The target is a DUF4304 domain-containing protein from Chitinophaga.

Target sequence: MSLFGKLKSAFQASPEEDATVRLKMAALFMRSLEITDLNGYQLAYGKHMTTGPDFGNGRHTYYNYVVGFRPDPINIDLVLVPIDAGLYDYGAPIKINSKTFKKAGKTWLRRLYKFKTIYGNSFIFQVPPVNGKAANMFGSNEIAINQEAEAAAFSAFFQNLNK

Starting minibinder sequence: DDEEDREAFLAYLKEMAGLLKIAIKFGYDLKKVIKEAEEILEDMKNAPPSPEVEMYKKIFRELLKEAKEELAKQ

Structure prediction before any mutation:
């Protein structure tokens, strides 16, 4: 691999890495929801970074999600499935739909999304068009994916909620 | 809450500034770097005023200038 090839791999996923991540995300999403088909859900990788609570200036904790969404002109249909950075396990799905949705919050950064539930919970996360390995050096995780199409689809999904 | 939002926004800005600095240093995809810096600066026009926001505006303006200068060398 050339020097430039190594630099490129730091900022984007290889086709093999991207395909593997996508397959594992779909499996975790379906297992978490106990479904055997995506049922029209589009999937994207979402991440939320927090500053470490104690000592770590420059240290960040990342929360990773499989973000499942279905376009609907009237009702929100969004599921956040917590996942680990290794793509082995999942947490309880966070369902944001007609029963739980309160509002899509306004953010001043176009790449950050916020949702509030009727229970007072707030979820803020980004859906990066590309997540490469170099992002880990600045507090991102090691999940490598090229998802420009899915990020654009999620942006359109979000904009329709604000109409 | 507004404070949680602020922390998430500042963490995002810190991450992006770091990524763009590295990309500029190695001349990687400078047209995309310029686009990202321009979008962030446009978004920051809507940010609540604060010393941190003003610091990041300055940082992204410098990164945009550096990226354009580096692109011109290619």
């Amino acid at each position: 691999m050339s020097l430039f090839g190594k630099l490129k791999s730091a900022f984007q996923a290889s086709p093999e890495e991207d395909a593997t991540v996508r397959l594992k995300m779909a499996a975790l999403f379906m297992r978490s929801l106990e479904i055997t088909d995506l049922n029209g859900y589009q999937l994207a990788y979402g991440k939320h970074m927090t500053t470490g609570p104690d000592f770590g200036n420059g240290r960040h904790t990342y929360y990773n999600y499989v973000v499942g969404f279905r376009p609907d002109p009237i009702n929100i249909d969004l599921v956040l499935v917590p996942i680990d950075a290794g793509l082995y396990d999942y947490g309880a799905p966070i369902k944001i739909n007609s029963k739980t949705f309160k509002k899509a919050g306004k953010t001043w950064l176009r790449r950050l999304y916020k949702f509030k539930t009727i229970y007072g919970n707030s979820f803020i996360f980004q859906v990066p068009p590309v997540n490469g390995k170099a992002a880990n050096m600045f507090g991102s995780n090691e999940i490598a994916i090229n998802q420009e199409a899915e990020a654009a689809a999620f942006s359109a999904f979000f904009q329709n909620l604000n109409k | 809450d507004d404070e949680e939002d602020r922390e998430a926004f500042l963490a995002y800005l810190k991450e992006m500034a770091g990524l763009l600095k590295i990309a500029i240093k190695f001349g990687y995809d400078l047209k995309k770097v310029i686009k990202e810096a321009e979008e962030i600066l446009e978004d920051m026009k809507n940010a609540p005023p604060s010393p941190e926001v003003e610091m990041y505006k300055k940082i992204f303006r410098e990164l945009l200038k550096e990226a354009k200068e580096e692109l011109a060398k290619q």

All structures and binding changes described here are computed predictions, not measurements.

The E15P variant is predicted to engage the target less strongly than its parent, the starting design. E15, in the binder's first helix, forms a salt bridge with target K47 and rests against M49, whereas the variant cannot be placed reliably on the target. Proline removes the charge and tends to disrupt helices, and either effect could contribute.

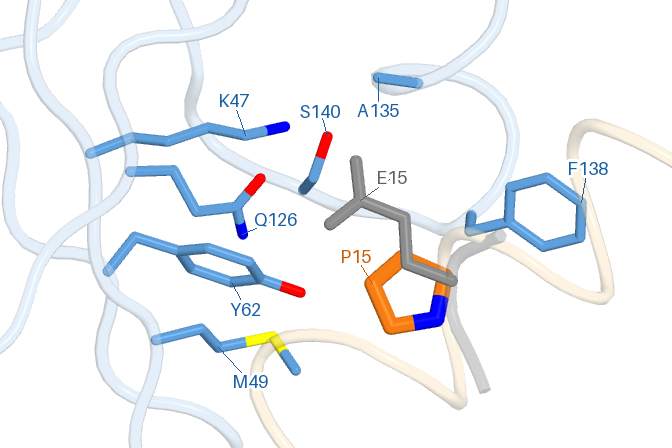
E15P, with the old side chain in gray, the new one in orange and target residues, including K47 and M49, in blue. Here and below, any dashes link polar atoms that lie close in one sampled model; some don't hold up in repeat predictions, and the text doesn't count them.

With D1Y+I22V, the binder's modelled grip is about the same, and neither mutation is kept. At the binder's N-terminus, Y1 grazes target W108, where D1 has no steady partner. In the first helix, the smaller V22 keeps target F11 but loses M137, while binder D2 gains a salt bridge to target K114. These changes may be minor or may offset one another.

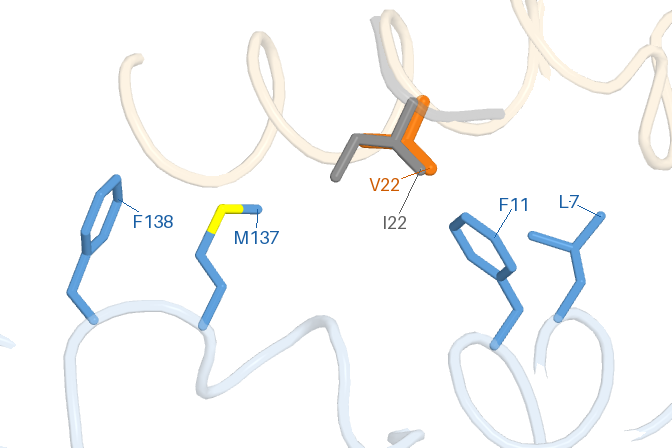
I22V near target L7, F11, M137 and F138.

After A47K, the interface is expected to be less stable. A47 lies in a binder loop against target W108, and with lysine there, no dependable binding arrangement emerges. A long, charged side chain may fit poorly where a methyl group meets the indole ring.

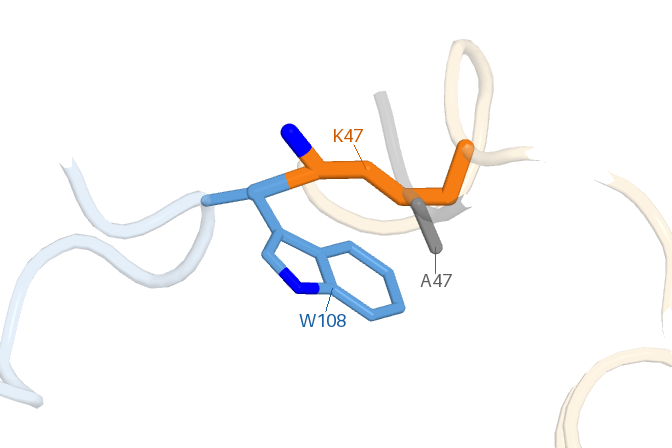
A47K beside target W108.

The A11I+E15M variant engages the target far less strongly than the parent in the prediction. Both first-helix positions originally touch target M49, and the variant's placement is uncertain. Methionine cannot preserve the salt bridge to target K47, and isoleucine may crowd M49, but the two effects are not separated.

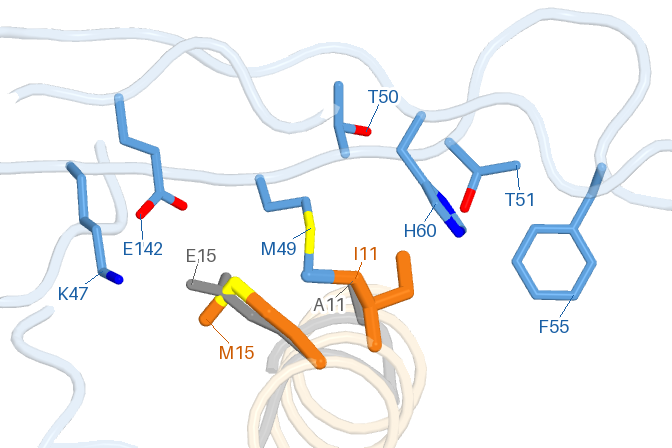
A11I+E15M among target K47, M49, T50 and T51.

With L19H, the predicted grip is worse. L19, in the first helix, sits against target A134 and F138, while histidine finds no lasting contact. Other contacts shift as well: binder K14 gains a hydrogen bond to target H60, and binder A23 loses target F11. The more polar ring probably suits this hydrophobic patch poorly.

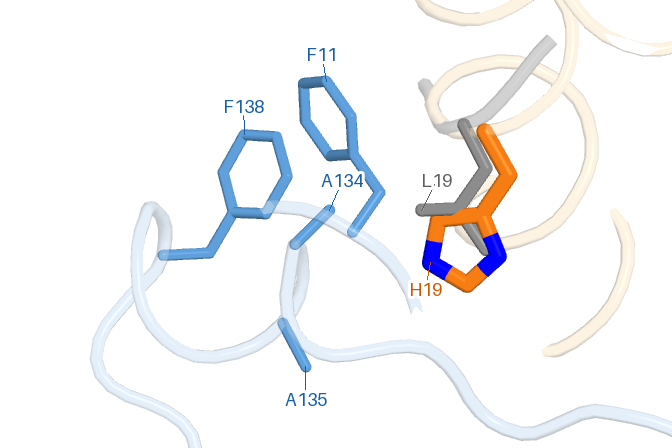
L19H with target F11, A134, A135 and F138.

The modelled interface after I22V alone is about as stable as before, so the parent is unchanged. Here valine reaches target F11 and M137 just as isoleucine does, which suggests that the extra carbon of isoleucine adds little.

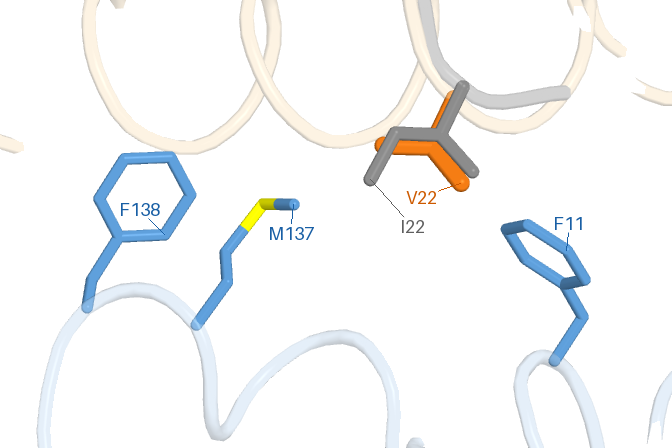
I22V next to target F11, M137 and F138.

The E15F variant is computed to bind far less strongly than the parent. It has no well-defined position on the target, so its new contacts are unknown. Phenylalanine cannot replace the charge pairing with target K47, and its bulk may add a further cost beside M49.

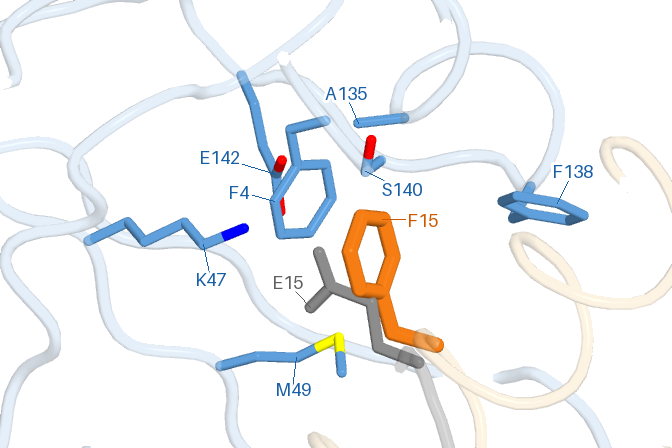
E15F near target K47, M49 and F138.

With E39Q, the binder is expected to hold the target less well. E39, in the second helix, forms salt bridges with target R110 and R111. Glutamine still lies against R110 and hydrogen-bonds to it, but the salt bridges disappear. Because the side chains are similar in size, the negative charge appears to be what matters.

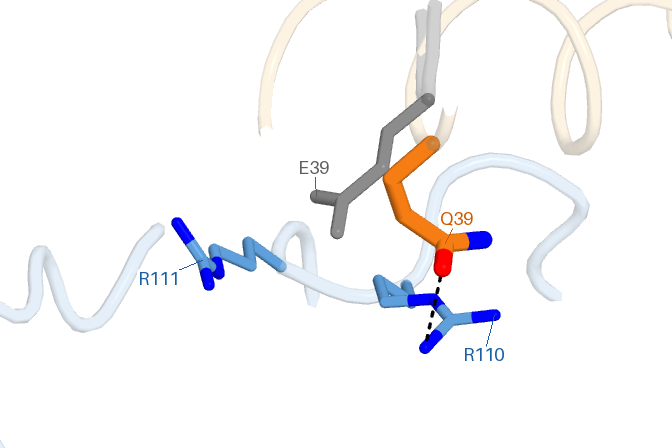
E39Q facing target R110 and R111.

K14T leaves the predicted stability of the interface about the same and is not carried forward. K14, in the first helix, only brushes target G58 and H60. Threonine sits more closely against H60, but the closer contact brings no evident benefit.

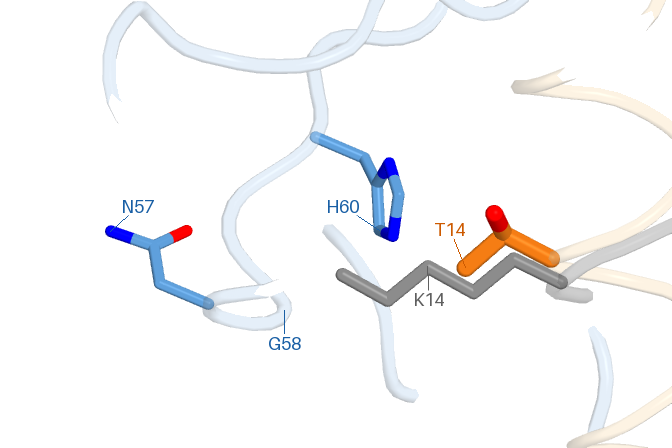
K14T beside target N57, G58 and H60.

The E36D variant is predicted to engage the target more strongly and becomes the parent. Shortening this second-helix side chain keeps its charge but reduces a salt bridge with target R111 to a marginal contact. Binder K32 also loses its salt bridge to target E148, and binder A47 loses target W108. These losses do not explain the improvement.

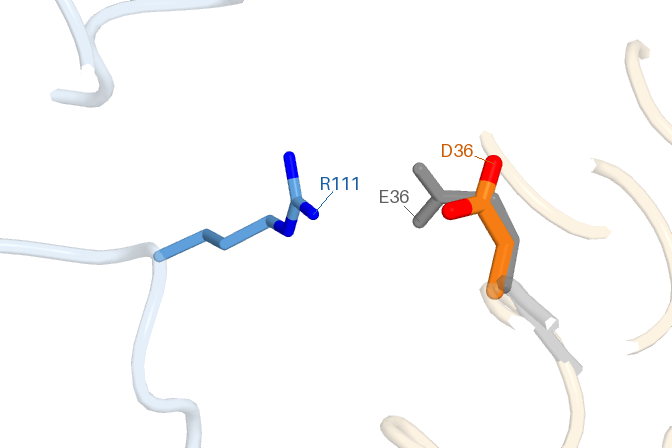
E36D beside target R111.

With E15T, the computed grip is worse than that of the new parent. There, binder E15 pairs with target K47 and leans on F138, whereas threonine holds no steady contact. Proline, phenylalanine and threonine differ greatly in shape yet all fare worse, which points to the missing salt bridge as a shared cause.

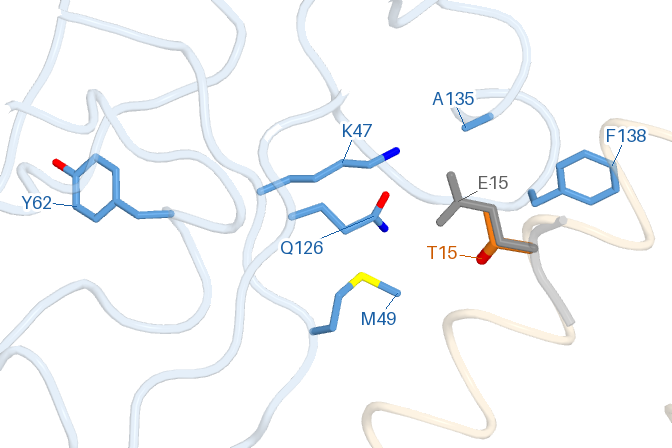
E15T with target K47, M49 and F138.

After E7R+A23M, the interface is predicted to be more stable, and both first-helix mutations join E36D in the parent. Position 7 reverses charge but stays peripheral, skimming target T50 as well as T51. M23 keeps the contact with target F11 and offers a larger nonpolar surface. Binder L19 now also reaches F11, and binder A47 regains target W108. Fuller burial of F11 is a plausible reason, although neither mutation is tested alone.

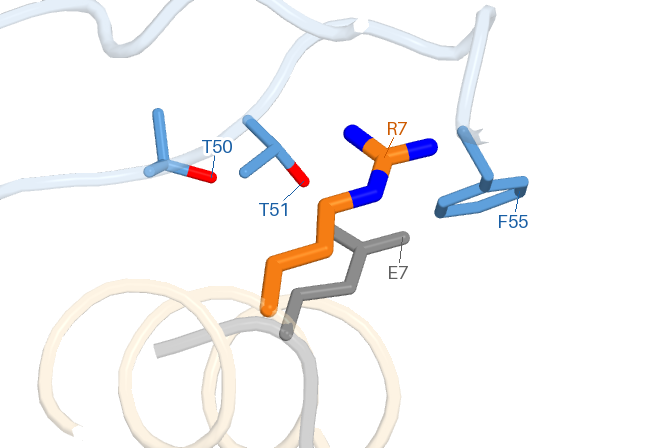
E7R near target T50, T51 and F55.

The Y28D variant shows far weaker modelled binding than the parent. Y28, in the loop after the first helix, lies against target K8 and F11 and hydrogen-bonds to Q12. Aspartate gives these up for a glancing contact with target F4, and new contacts at binder F9 do not compensate. A small, charged group probably cannot cover F11 as the aromatic ring does.

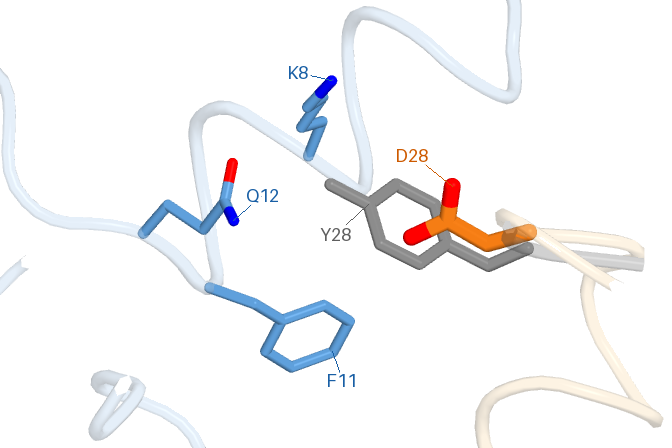
Y28D with target K8, F11 and Q12.

With A11T+E39Q, the binder is predicted to grip far worse. T11 still touches target M49, and Q39 stays against target R110 but lacks the salt bridge to R111. Binder L13 and K14 lose target L109 and H60, respectively. E39Q alone is unfavorable in an earlier parent, so the larger drop may reflect an added cost of branching at position 11, though the backgrounds differ.

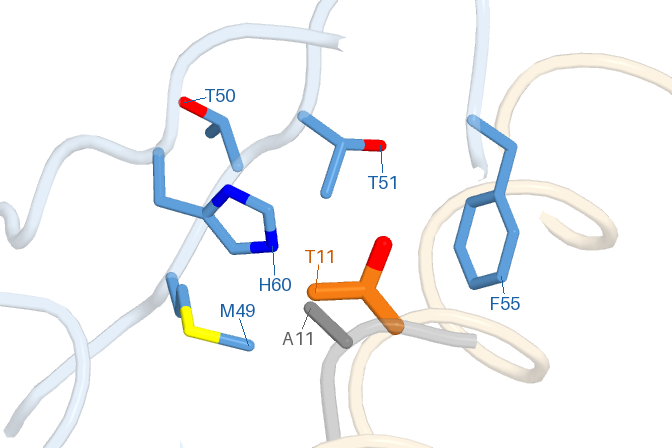
A11T among target M49, T50, T51 and H60.

The interface after A11E+Y28K is expected to be far less stable. E11 contacts target M49 and additionally T51, while K28 lies along target F11 and Q12 without tyrosine's hydrogen bond. Binder L19 also loses F11. Both a charge beside the nonpolar M49 and the loss of the aromatic ring are plausible costs, and their shares are unknown.

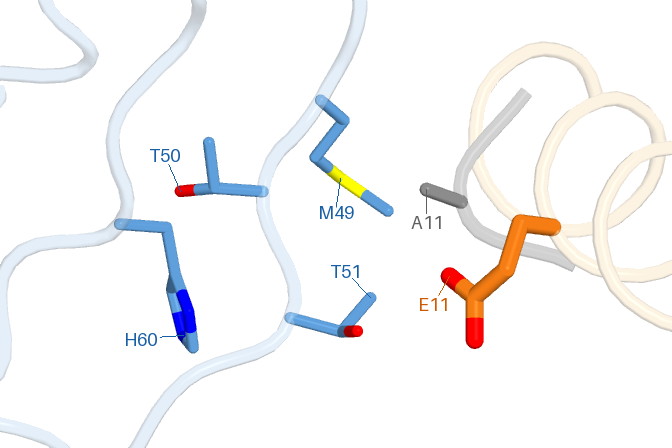
A11E near target M49, T50, T51 and H60.

The M44Y variant is computed to engage the target far less strongly. M44, in the second helix, has only light contact with target W108 and L109, and tyrosine makes no consistent contact at all. The first helix gains some partners, but binder D5, Y12 and L13 lose close packing with target K114, L112 and L109, respectively. The rigid ring may disturb how the binder's helices fit together.

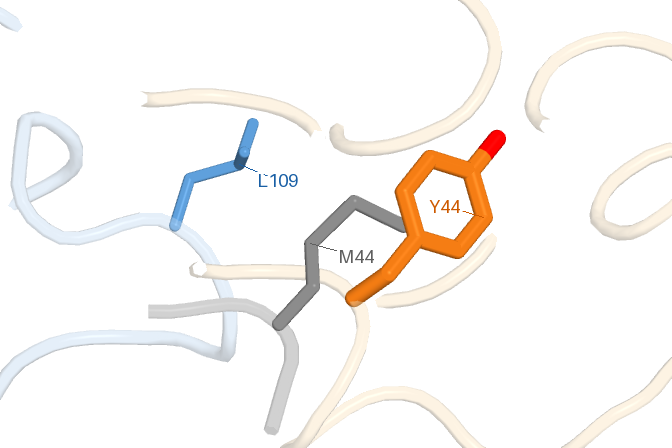
M44Y beside target L109.

With I22L, the predicted grip improves, and the mutation enters the parent. Isoleucine at this first-helix position touches target F11 and M137, whereas leucine retains only F11, so the contacts do not account for the gain. Leucine generally favors helices more than the β-branched isoleucine and valine do, and it may also fit the F11 ring better.

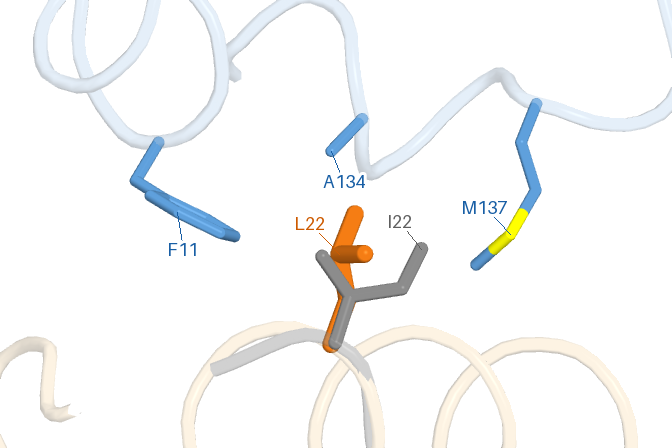
I22L with target F11, A134 and M137.

After R6Q, the modelled interface is less stable. R6, in the first helix, has no steady target partner, and glutamine just reaches target W108. Binder F9 gains target T107, W108 and L112, while binder N46 loses W108. This rearrangement offers no clear explanation, and the role of the arginine may be indirect.

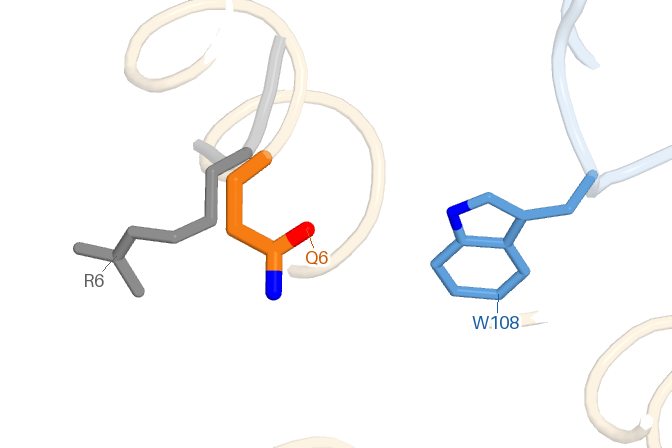
R6Q near target W108.

The F9N+L19I variant is predicted to bind less strongly than the parent. In the first helix, N9 keeps target L109 and adds W108, while I19 trades target F11 and A134 for F138. Binder Y12 also loses target L112. Less nonpolar surface at position 9 or an altered shape at position 19 could be responsible, but neither is isolated.

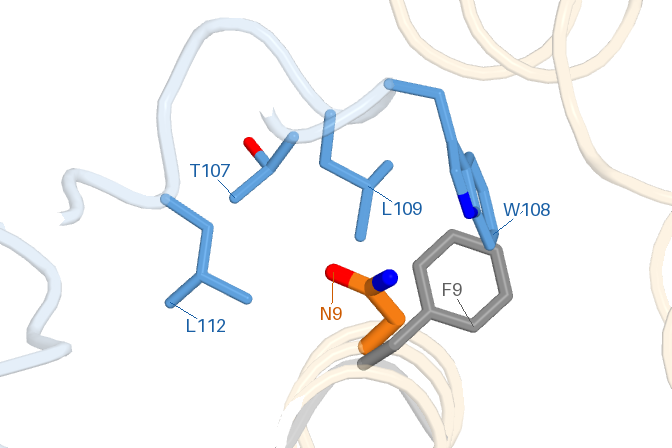
F9N among target T107, W108, L109 and L112.

The best design overall carries E7R+I22L+A23M+E36D. It is predicted to bind far better than the starting design, and its interface is modelled with confidence.

Final sequence: DDEEDRRAFLAYLKEMAGLLKLMIKFGYDLKKVIKDAEEILEDMKNAPPSPEVEMYKKIFRELLKEAKEELAKQ

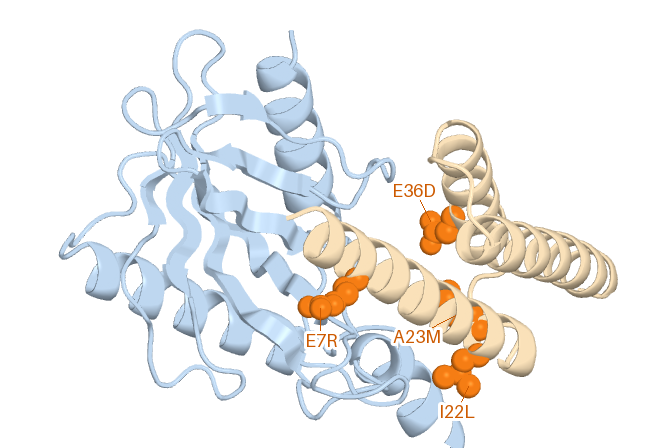
The final complex, with the target in pale blue, the binder in pale orange and the side chains of E7R+I22L+A23M+E36D as orange spheres.

The predictions favor a binder that surrounds target F11 with nonpolar side chains, here L19, L22, M23, F26 and Y28, with the tyrosine also hydrogen-bonding to target Q12. Leucine is preferred to isoleucine at binder position 22 and to histidine at 19. A second nonpolar region places binder F9, Y12 and L13 on target L109, and binder A47 and P48 on target W108. Acidic binder residues meet the target's basic ones: E15 pairs with K47 and E39 with R111, both supported by single mutations, while D5 with K114 and D43 with R110 appear in the model but are untested. At binder position 36, the shorter aspartate is favored even at the cost of a salt bridge.

The predictions disfavor removing the charge of binder E15 or E39, replacing Y28 with a charged residue, and placing lysine at 47. Alanine remains the cautious choice at binder position 11, where larger residues fare poorly but are tried only alongside other mutations. Binder R6 and M44 are also best retained, since a residue with little direct target contact can still matter to predicted binding.